How does an antibody grip a surface where charge, hydrophobic side chains and exposed backbone lie side by side? That was the problem posed by the transcriptional coactivator p15 (PC4) C-terminal domain-containing protein from Anaerovorax sp. IOR16, whose site combined glutamate-rich strands with flanking loops and a lysine on a helix.

The target sequence was: MSGREREKDRDREITFEVEEHLGIIGTSPTGWKKELNMVAWNGTPAKYDIRDWDEDHSHMSRGVTMNKDEVKSLSEILNGLQLQ

The starting antibody Fv was: VH: QVQLVQSGAEVKKPGASVKVSCKASGYTDDSGPVSWVRQAPGQGIEWMGWINEEVDRTNYAQKVQGRVTMTTDRSTSTAYMDLRSLRSDDTAVYYCARRFSVYDDSSGYGRYLQVWGQGTTVTVSS VL: DVVMTQSPLSLPVTLGQPASISCRSSQSLVNIYGQTYFNWFQQRPGQSPRRLIYKVSNRDSGVPDRFSGSGSGTDFTLKISRVEAEDVGFYYCMQDLDGPYTFGGGTKVEIK

The two are predicted to dock like this:
């Protein structure tokens, strides 16, 4: 078994890069903003990312990542709901 | 293994247009923006802009705003940079560049690799 | 535009010895998410540019570990721990925080 897997599990720091800010979905009563961004986690390709950020972006919530196909499907589902 | 292959050298007169192509080979379609830079003879590197087809956005340097259009063709994995109203100071080598992830599902972690095209010499002279 | 100022402009080096290049930006390169958008590039004679370092200190895939980047805010350094013959060429710093993205004027590294 390669020692690579043990090093990966034990010492890896989570990294991220916000490749693009796409928009603000909403603001919570406490001032956090739910944002849609393109985010690359841990050196992987960027994905669509929805999560809350505090006012100065020093903290983030847990969030949801989606690939382009999932976003397309979500868009179709939302359009079918007729949210006007 | 992974390459960006650009179209060949061009000689143009002032006022003409040039369209440089940049084709990816050996890649999947999970890459980020395509950037374009240029380097005039004996000079440093100047950024021209990028196109991100994933989100249908472009960003152009102010110096070329209004004269440049960047596009992609996903079916051929090719990006294009179209520069119009050419001037002699547009003489340069034009490069495309694109970031890729070297990603292995078994590890859950990747590394970035920025790949550059070989360059396309555009000469604008009367 | 963000101005990127490199020093030195010319750097004669001895094989096997360390080398260091500095770059300063005219403004902070930290985005609202706490990420620093600063990069180092190498251009060997007759070749395309090659990214060495992104986000201050991360080596691109395939870049030897004798290259390291450091710095914060507006002041950044590229170090080569032991110069090799293939390290000859031009080195550029670059910011990609704020458009237009801008490069430093370059540092020519040559064997003395």

All structures and binding effects here were computed, not measured, and could be mistaken. I'll mark antibody residues HC or LC, for heavy or light chain, and leave target residues without a prefix. Numbering runs sequentially along each chain. Each variant was made from the best design so far, the working design.

With HC V55I, in CDR-H2, predicted binding rose. The valine had rested against L22, M38 and Y48, and isoleucine kept those neighbours while also reaching E20. Its extra carbon probably filled this largely hydrophobic patch better, although some contacts elsewhere were lost. This became the working design.

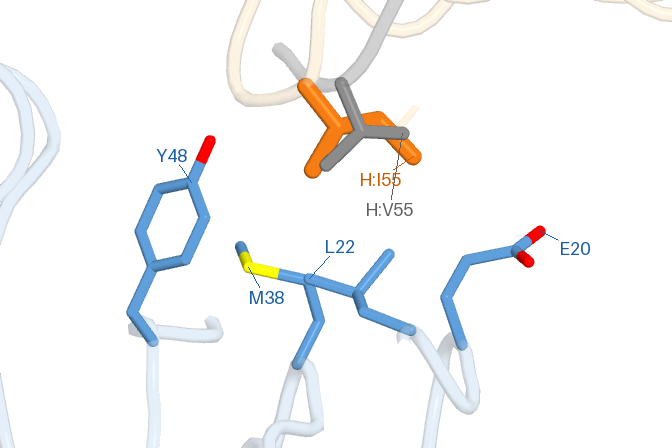
HC V55I is shown with the old side chain gray, the new one orange, and target E20, L22, M38 and Y48 blue. Each close-up shows one of several predicted models, with close polar atoms joined by dashes; some don't hold up in repeat predictions, and the text doesn't count them.

HC R99I/LC Y33I made predicted binding far weaker. HC R99 had formed salt bridges with E17 and E19, while LC Y33 had lain against V18, W53 and H57 and hydrogen-bonded to H21, E35 and N37. Isoleucine offers neither charge nor a hydroxyl, so either loss could have mattered. The variant could not be placed reliably.

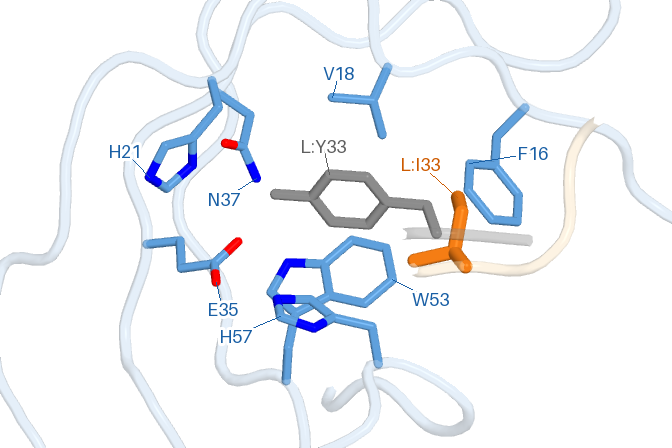
LC Y33I is overlaid on the earlier pose near V18, H21, E35, N37, W53 and H57.

The HC D56Q/LC K55R variant was predicted to perform far worse than the working design. HC D56 had paired with K68, a salt bridge that neutral glutamine cannot make. LC K55 had touched E17, and arginine kept the charge in a bulkier form. Without a dependable structure, the cause stayed open.

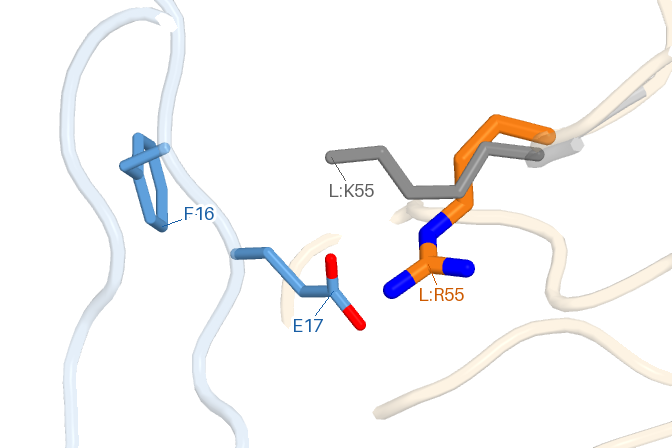
LC K55R is overlaid on the earlier pose beside F16 and E17.

HC Y109R, in CDR-H3, was a weaker binder in the prediction. The tyrosine had leaned on R10, R12 and N42, whereas arginine met G43 and bonded to its backbone. The antibody shifted, gaining hydrogen bonds to E17, E19 and E20 but losing the HC R99 salt bridge to E17 and the HC G110 backbone bond to N42. Apparently the exchange did not pay.

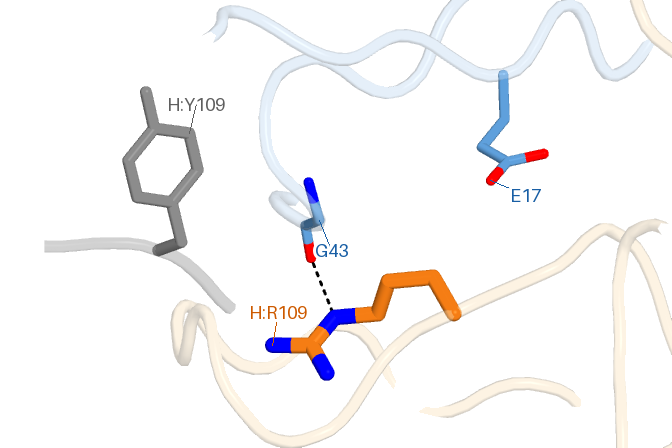
HC Y109R appears near E17 and G43, with the old binder overlaid on the new pose.

Given HC S31I/P33R, the antibody was predicted to underperform the working design by a wide margin. Both CDR-H1 residues had only grazed the target, HC S31 at P45 and A46, and HC P33 at E19. No trustworthy pose emerged. Added bulk or the loss of proline's rigidity may have disturbed the loop.

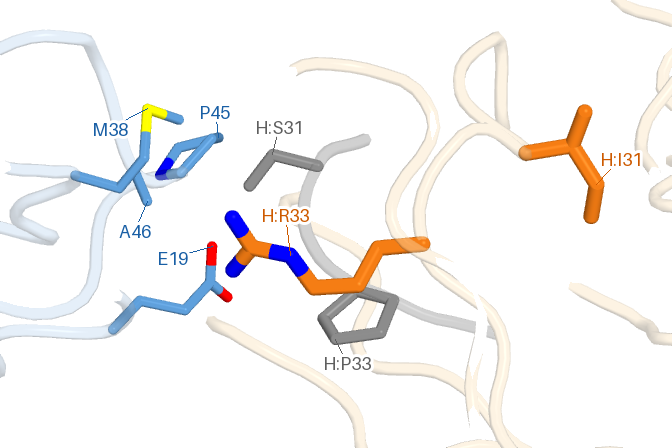
HC S31I/P33R is overlaid on the earlier pose near E19, M38, P45 and A46.

With HC I55F/R99Y installed, the antibody was expected to be a far inferior binder. A rigid ring replaced the isoleucine against E20, L22, M38 and Y48, and tyrosine removed the charge facing E17 and E19. Crowding and lost salt bridges were both plausible, but the pose was too uncertain to tell.

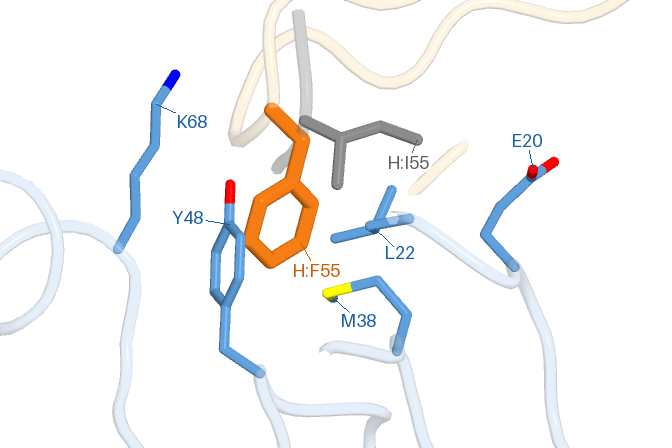
HC I55F is overlaid on the earlier pose among E20, L22, M38, Y48 and K68.

Predicted binding dropped steeply with HC R99Y/LC I32L, and no reliable pose was found. The light-chain mutation merely reshaped a hydrophobic side chain beside H57. I would suspect the lost salt bridges to E17 and E19, since every replacement of HC R99 had fared badly, though none was made alone.

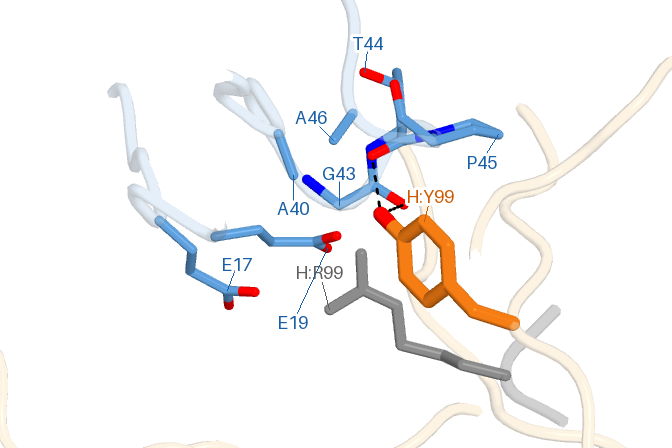
HC R99Y appears with E17, E19, G43, T44 and P45.

HC D30G made computed binding much weaker and left the antibody's placement uncertain. The aspartate had held no consistent contact with the target in the working design, so contacts did not explain this result. Glycine may have changed the conformations open to CDR-H1.

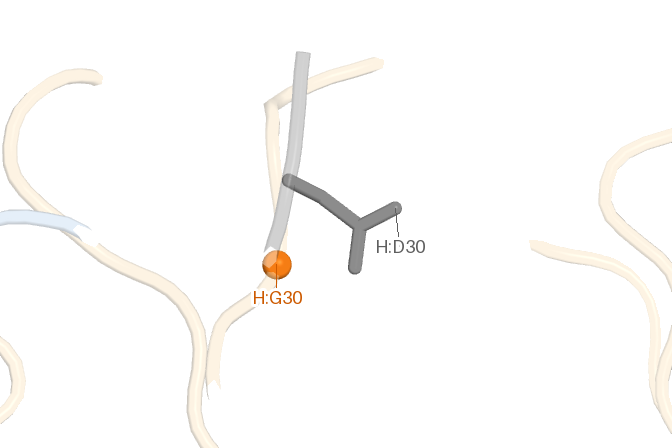
HC D30G appears with no target residue close enough to draw.

The HC Y109F/LC Y33Q variant performed far worse than the working design in the prediction, with no settled pose. Phenylalanine preserved the ring that had met R10, R12 and N42. Glutamine was the larger change: it can hydrogen-bond, but lacks the aromatic face that had covered V18, W53 and H57. The two effects were not separated.

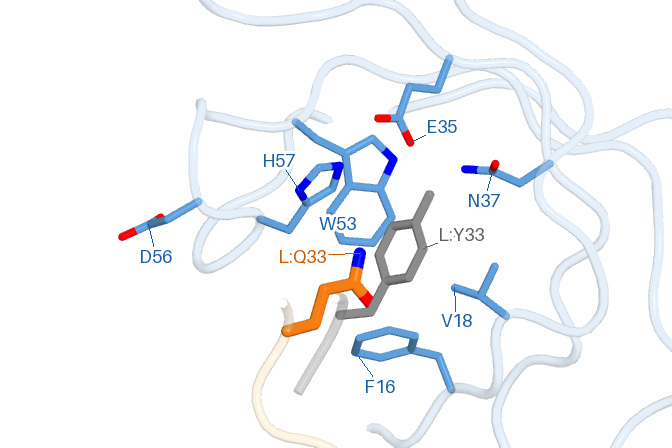
LC Y33Q is overlaid on the earlier pose near V18, E35, N37, W53 and H57.

HC D30G/LC I32R was predicted to be a stronger binder. HC G30 only brushed P45, while LC R32 kept the isoleucine's contact with H57 and added packing and a hydrogen bond at H21. Because HC D30G alone had fared badly on the same background, the gain pointed to the arginine, whose long stem and polar tip likely suited these histidines. Both mutations entered the working design.

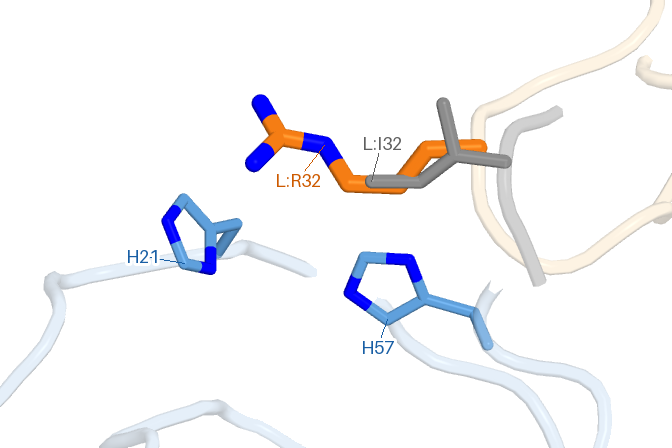
LC I32R appears beside H21 and H57.

Given LC R32N, the antibody was predicted to fall far short of this new working design. Asparagine can also donate hydrogen bonds, but it was probably too short to span H21 and H57 as arginine had. Its own contacts could not be established.

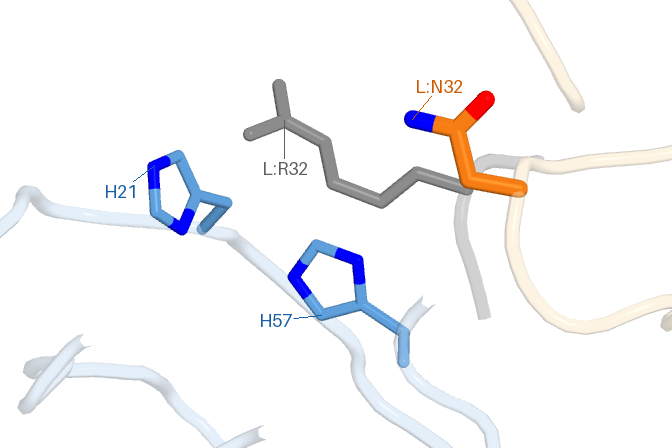
LC R32N is overlaid on the earlier pose beside H21 and H57.

With HC S31R/D56Y installed, the modelled binder was greatly inferior and had no clear placement. A large cation replaced the serine skimming P45 and A46, and tyrosine removed the charge paired with K68. Both positions had now figured in two unfavorable pairs, without either being tested alone.

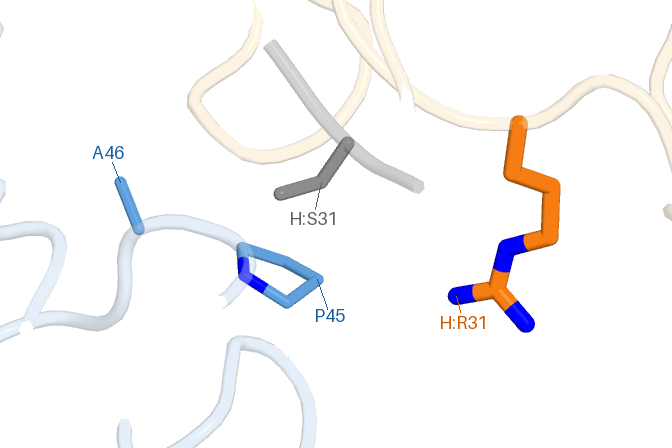
HC S31R is overlaid on the earlier pose near P45 and A46.

Predicted binding fell sharply with HC E54Y/LC Q35I. HC E54 had bonded to Y48 through its own backbone, which tyrosine could in principle still do. LC Q35 had touched E17 and hydrogen-bonded to the backbone of F16 and V18, something an isoleucine side chain cannot do. That was a plausible cost, though no reliable structure confirmed it.

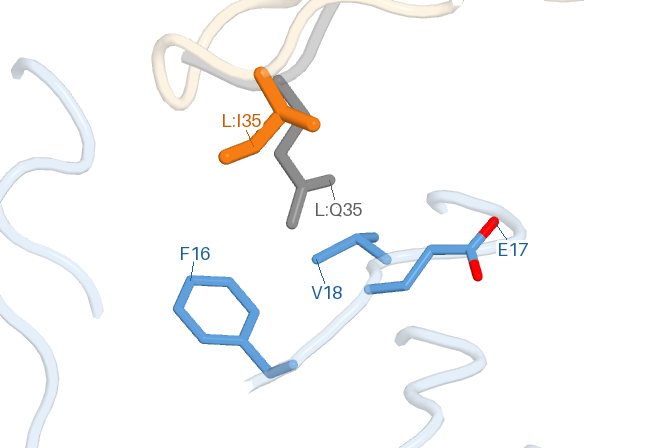
LC Q35I is overlaid on the earlier pose along F16, E17 and V18.

HC I55P/Y109R made expected binding far weaker, leaving the new contacts unknown. Proline restricts the backbone and would probably cover less of the patch around L22, M38 and Y48. Arginine, meanwhile, replaced a tyrosine that by now touched N42 and bonded to the backbone of E13. Either could have contributed.

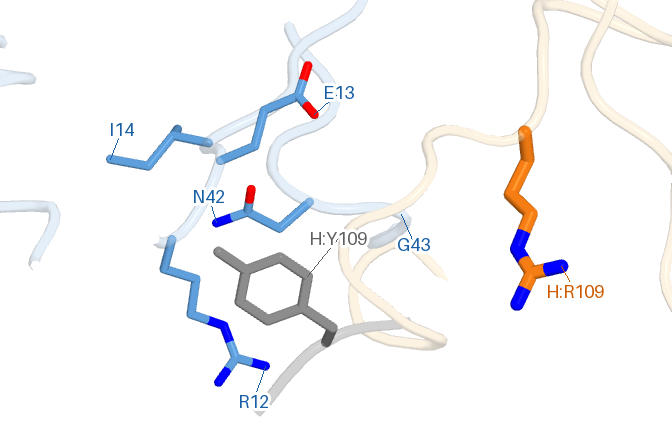
HC Y109R is overlaid on the earlier pose near R12, E13, I14, N42 and G43.

The HC W50D/I55V variant was predicted to perform much worse than the working design. HC W50 had rested on E20, whereas aspartate made no lasting contact and brought negative charge toward an acidic strand. Valine kept the isoleucine's neighbours, though it had been the less favored residue earlier. Elsewhere, HC R57 gained a salt bridge to E20 and HC D56 lost its bridge to K68. The tryptophan's removal was a reasonable but unproven suspect.

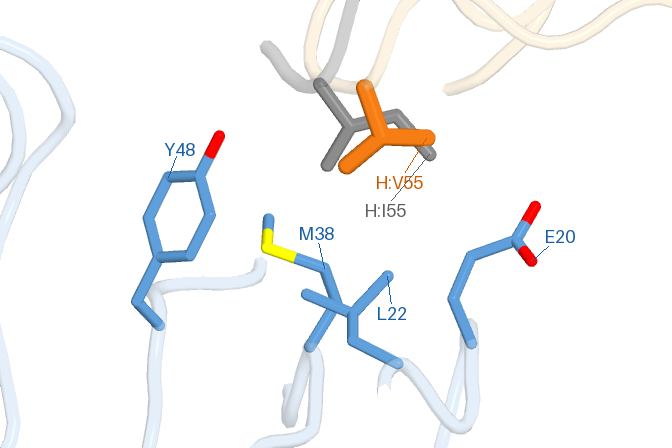
HC I55V appears among E20, L22, M38 and Y48.

HC D29H/I55M was a much weaker binder by computation, without a credible pose. HC D29 had made no persistent target contact. Methionine kept HC position 55 hydrophobic, but its flexible chain may have fitted L22, M38 and Y48 less well than branched isoleucine. An indirect effect of the histidine was also possible.

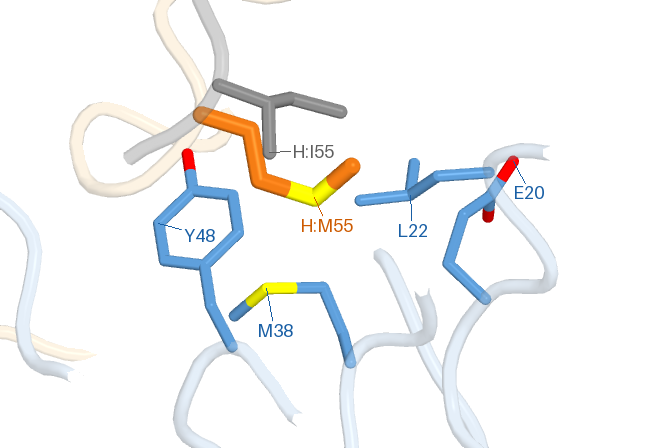
HC I55M appears among E20, L22, M38 and Y48.

Given HC Y109R/LC Y37K, the antibody was predicted to outperform the working design. LC K37 exchanged the tyrosine's hydrogen bond to the V18 backbone for a salt bridge with E17, while LC K55 gave up its own bridge to E17 and bonded to the F16 backbone. HC R109 bonded to the backbone of R10, replacing contacts with E13 and N42. HC Y109R alone had been unfavorable, which suggested that lysine suited the acidic strand, but the background had changed since then. Both mutations were carried forward.

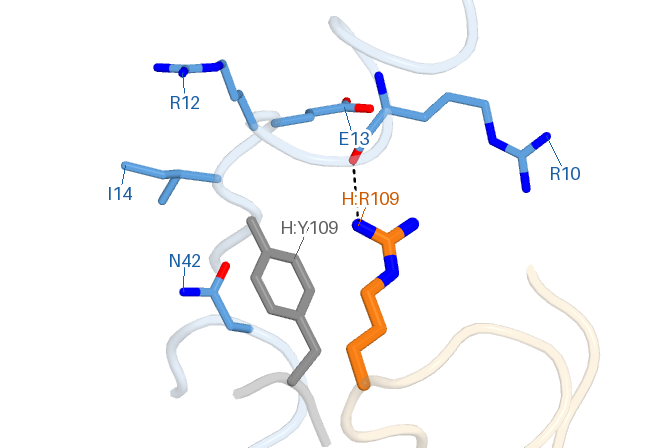
HC Y109R appears with R10, R12, E13, I14 and N42.

With HC G110M/LC N31D installed, the antibody was expected to be a superior binder. HC G110 had scarcely reached N42 and G43, and methionine settled against G43. LC D31 lost the asparagine's faint contact with V18, while LC Q35 gained packing there. Added packing may have helped, but the LC K37 salt bridge and the hydrogen bonds to F16 disappeared, so contacts explained the gain only partly. Both mutations were kept.

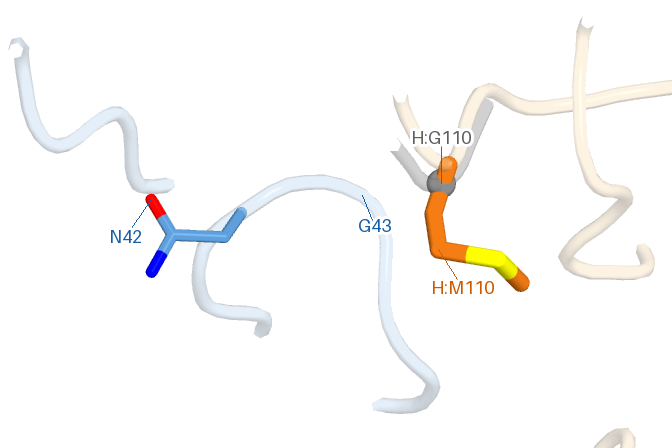
HC G110M appears beside N42 and G43.

That last variant was the best overall, carrying HC D30G/V55I/Y109R/G110M and LC N31D/I32R/Y37K. It was predicted to bind far better than the starting antibody, with a confidently modelled interface.

Its sequence was: VH: QVQLVQSGAEVKKPGASVKVSCKASGYTDGSGPVSWVRQAPGQGIEWMGWINEEIDRTNYAQKVQGRVTMTTDRSTSTAYMDLRSLRSDDTAVYYCARRFSVYDDSSGRMRYLQVWGQGTTVTVSS VL: DVVMTQSPLSLPVTLGQPASISCRSSQSLVDRYGQTKFNWFQQRPGQSPRRLIYKVSNRDSGVPDRFSGSGSGTDFTLKISRVEAEDVGFYYCMQDLDGPYTFGGGTKVEIK

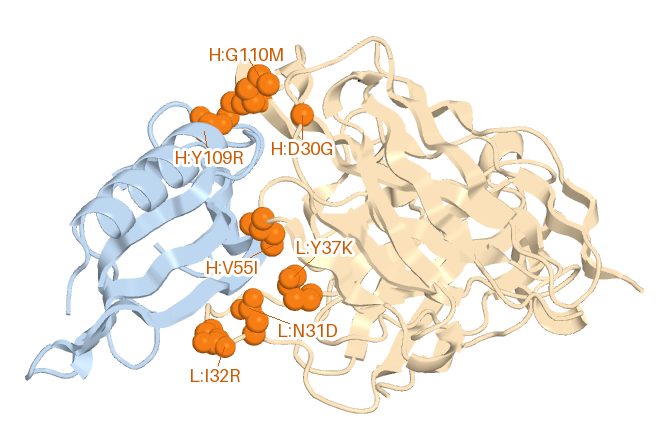
The final complex shows the target in pale blue, the antibody in pale orange, and side chains changed from the start as orange spheres.

So what did this target want from a binder? The predictions favored a branched hydrophobic side chain, isoleucine, at HC 55 against L22, M38 and Y48, and a long hydrogen-bond donor, arginine, at LC 32 against H21 and H57. Those two preferences had the most direct support.

Every favored design also kept the positive HC R99 for E17 and E19, the negative HC D56 for K68, and the aromatic HC W50 by E20. On the light chain, they kept the ring and hydroxyl of LC Y33 and the amide of LC Q35 along the V18 backbone. These were only ever changed in pairs, so their individual importance remained an inference. Likewise, HC R109 and HC M110, which ended up against the target's loops, were favored only alongside light-chain mutations.

The predictions argued against removing the charges at HC 99 and HC 56, stripping those aromatic rings, or shortening LC R32, and no variant with phenylalanine, proline or methionine at HC 55 did well. They also favored judging mutations in context, because HC D30G and HC Y109R each weakened predicted binding alone, yet both belonged to the best design.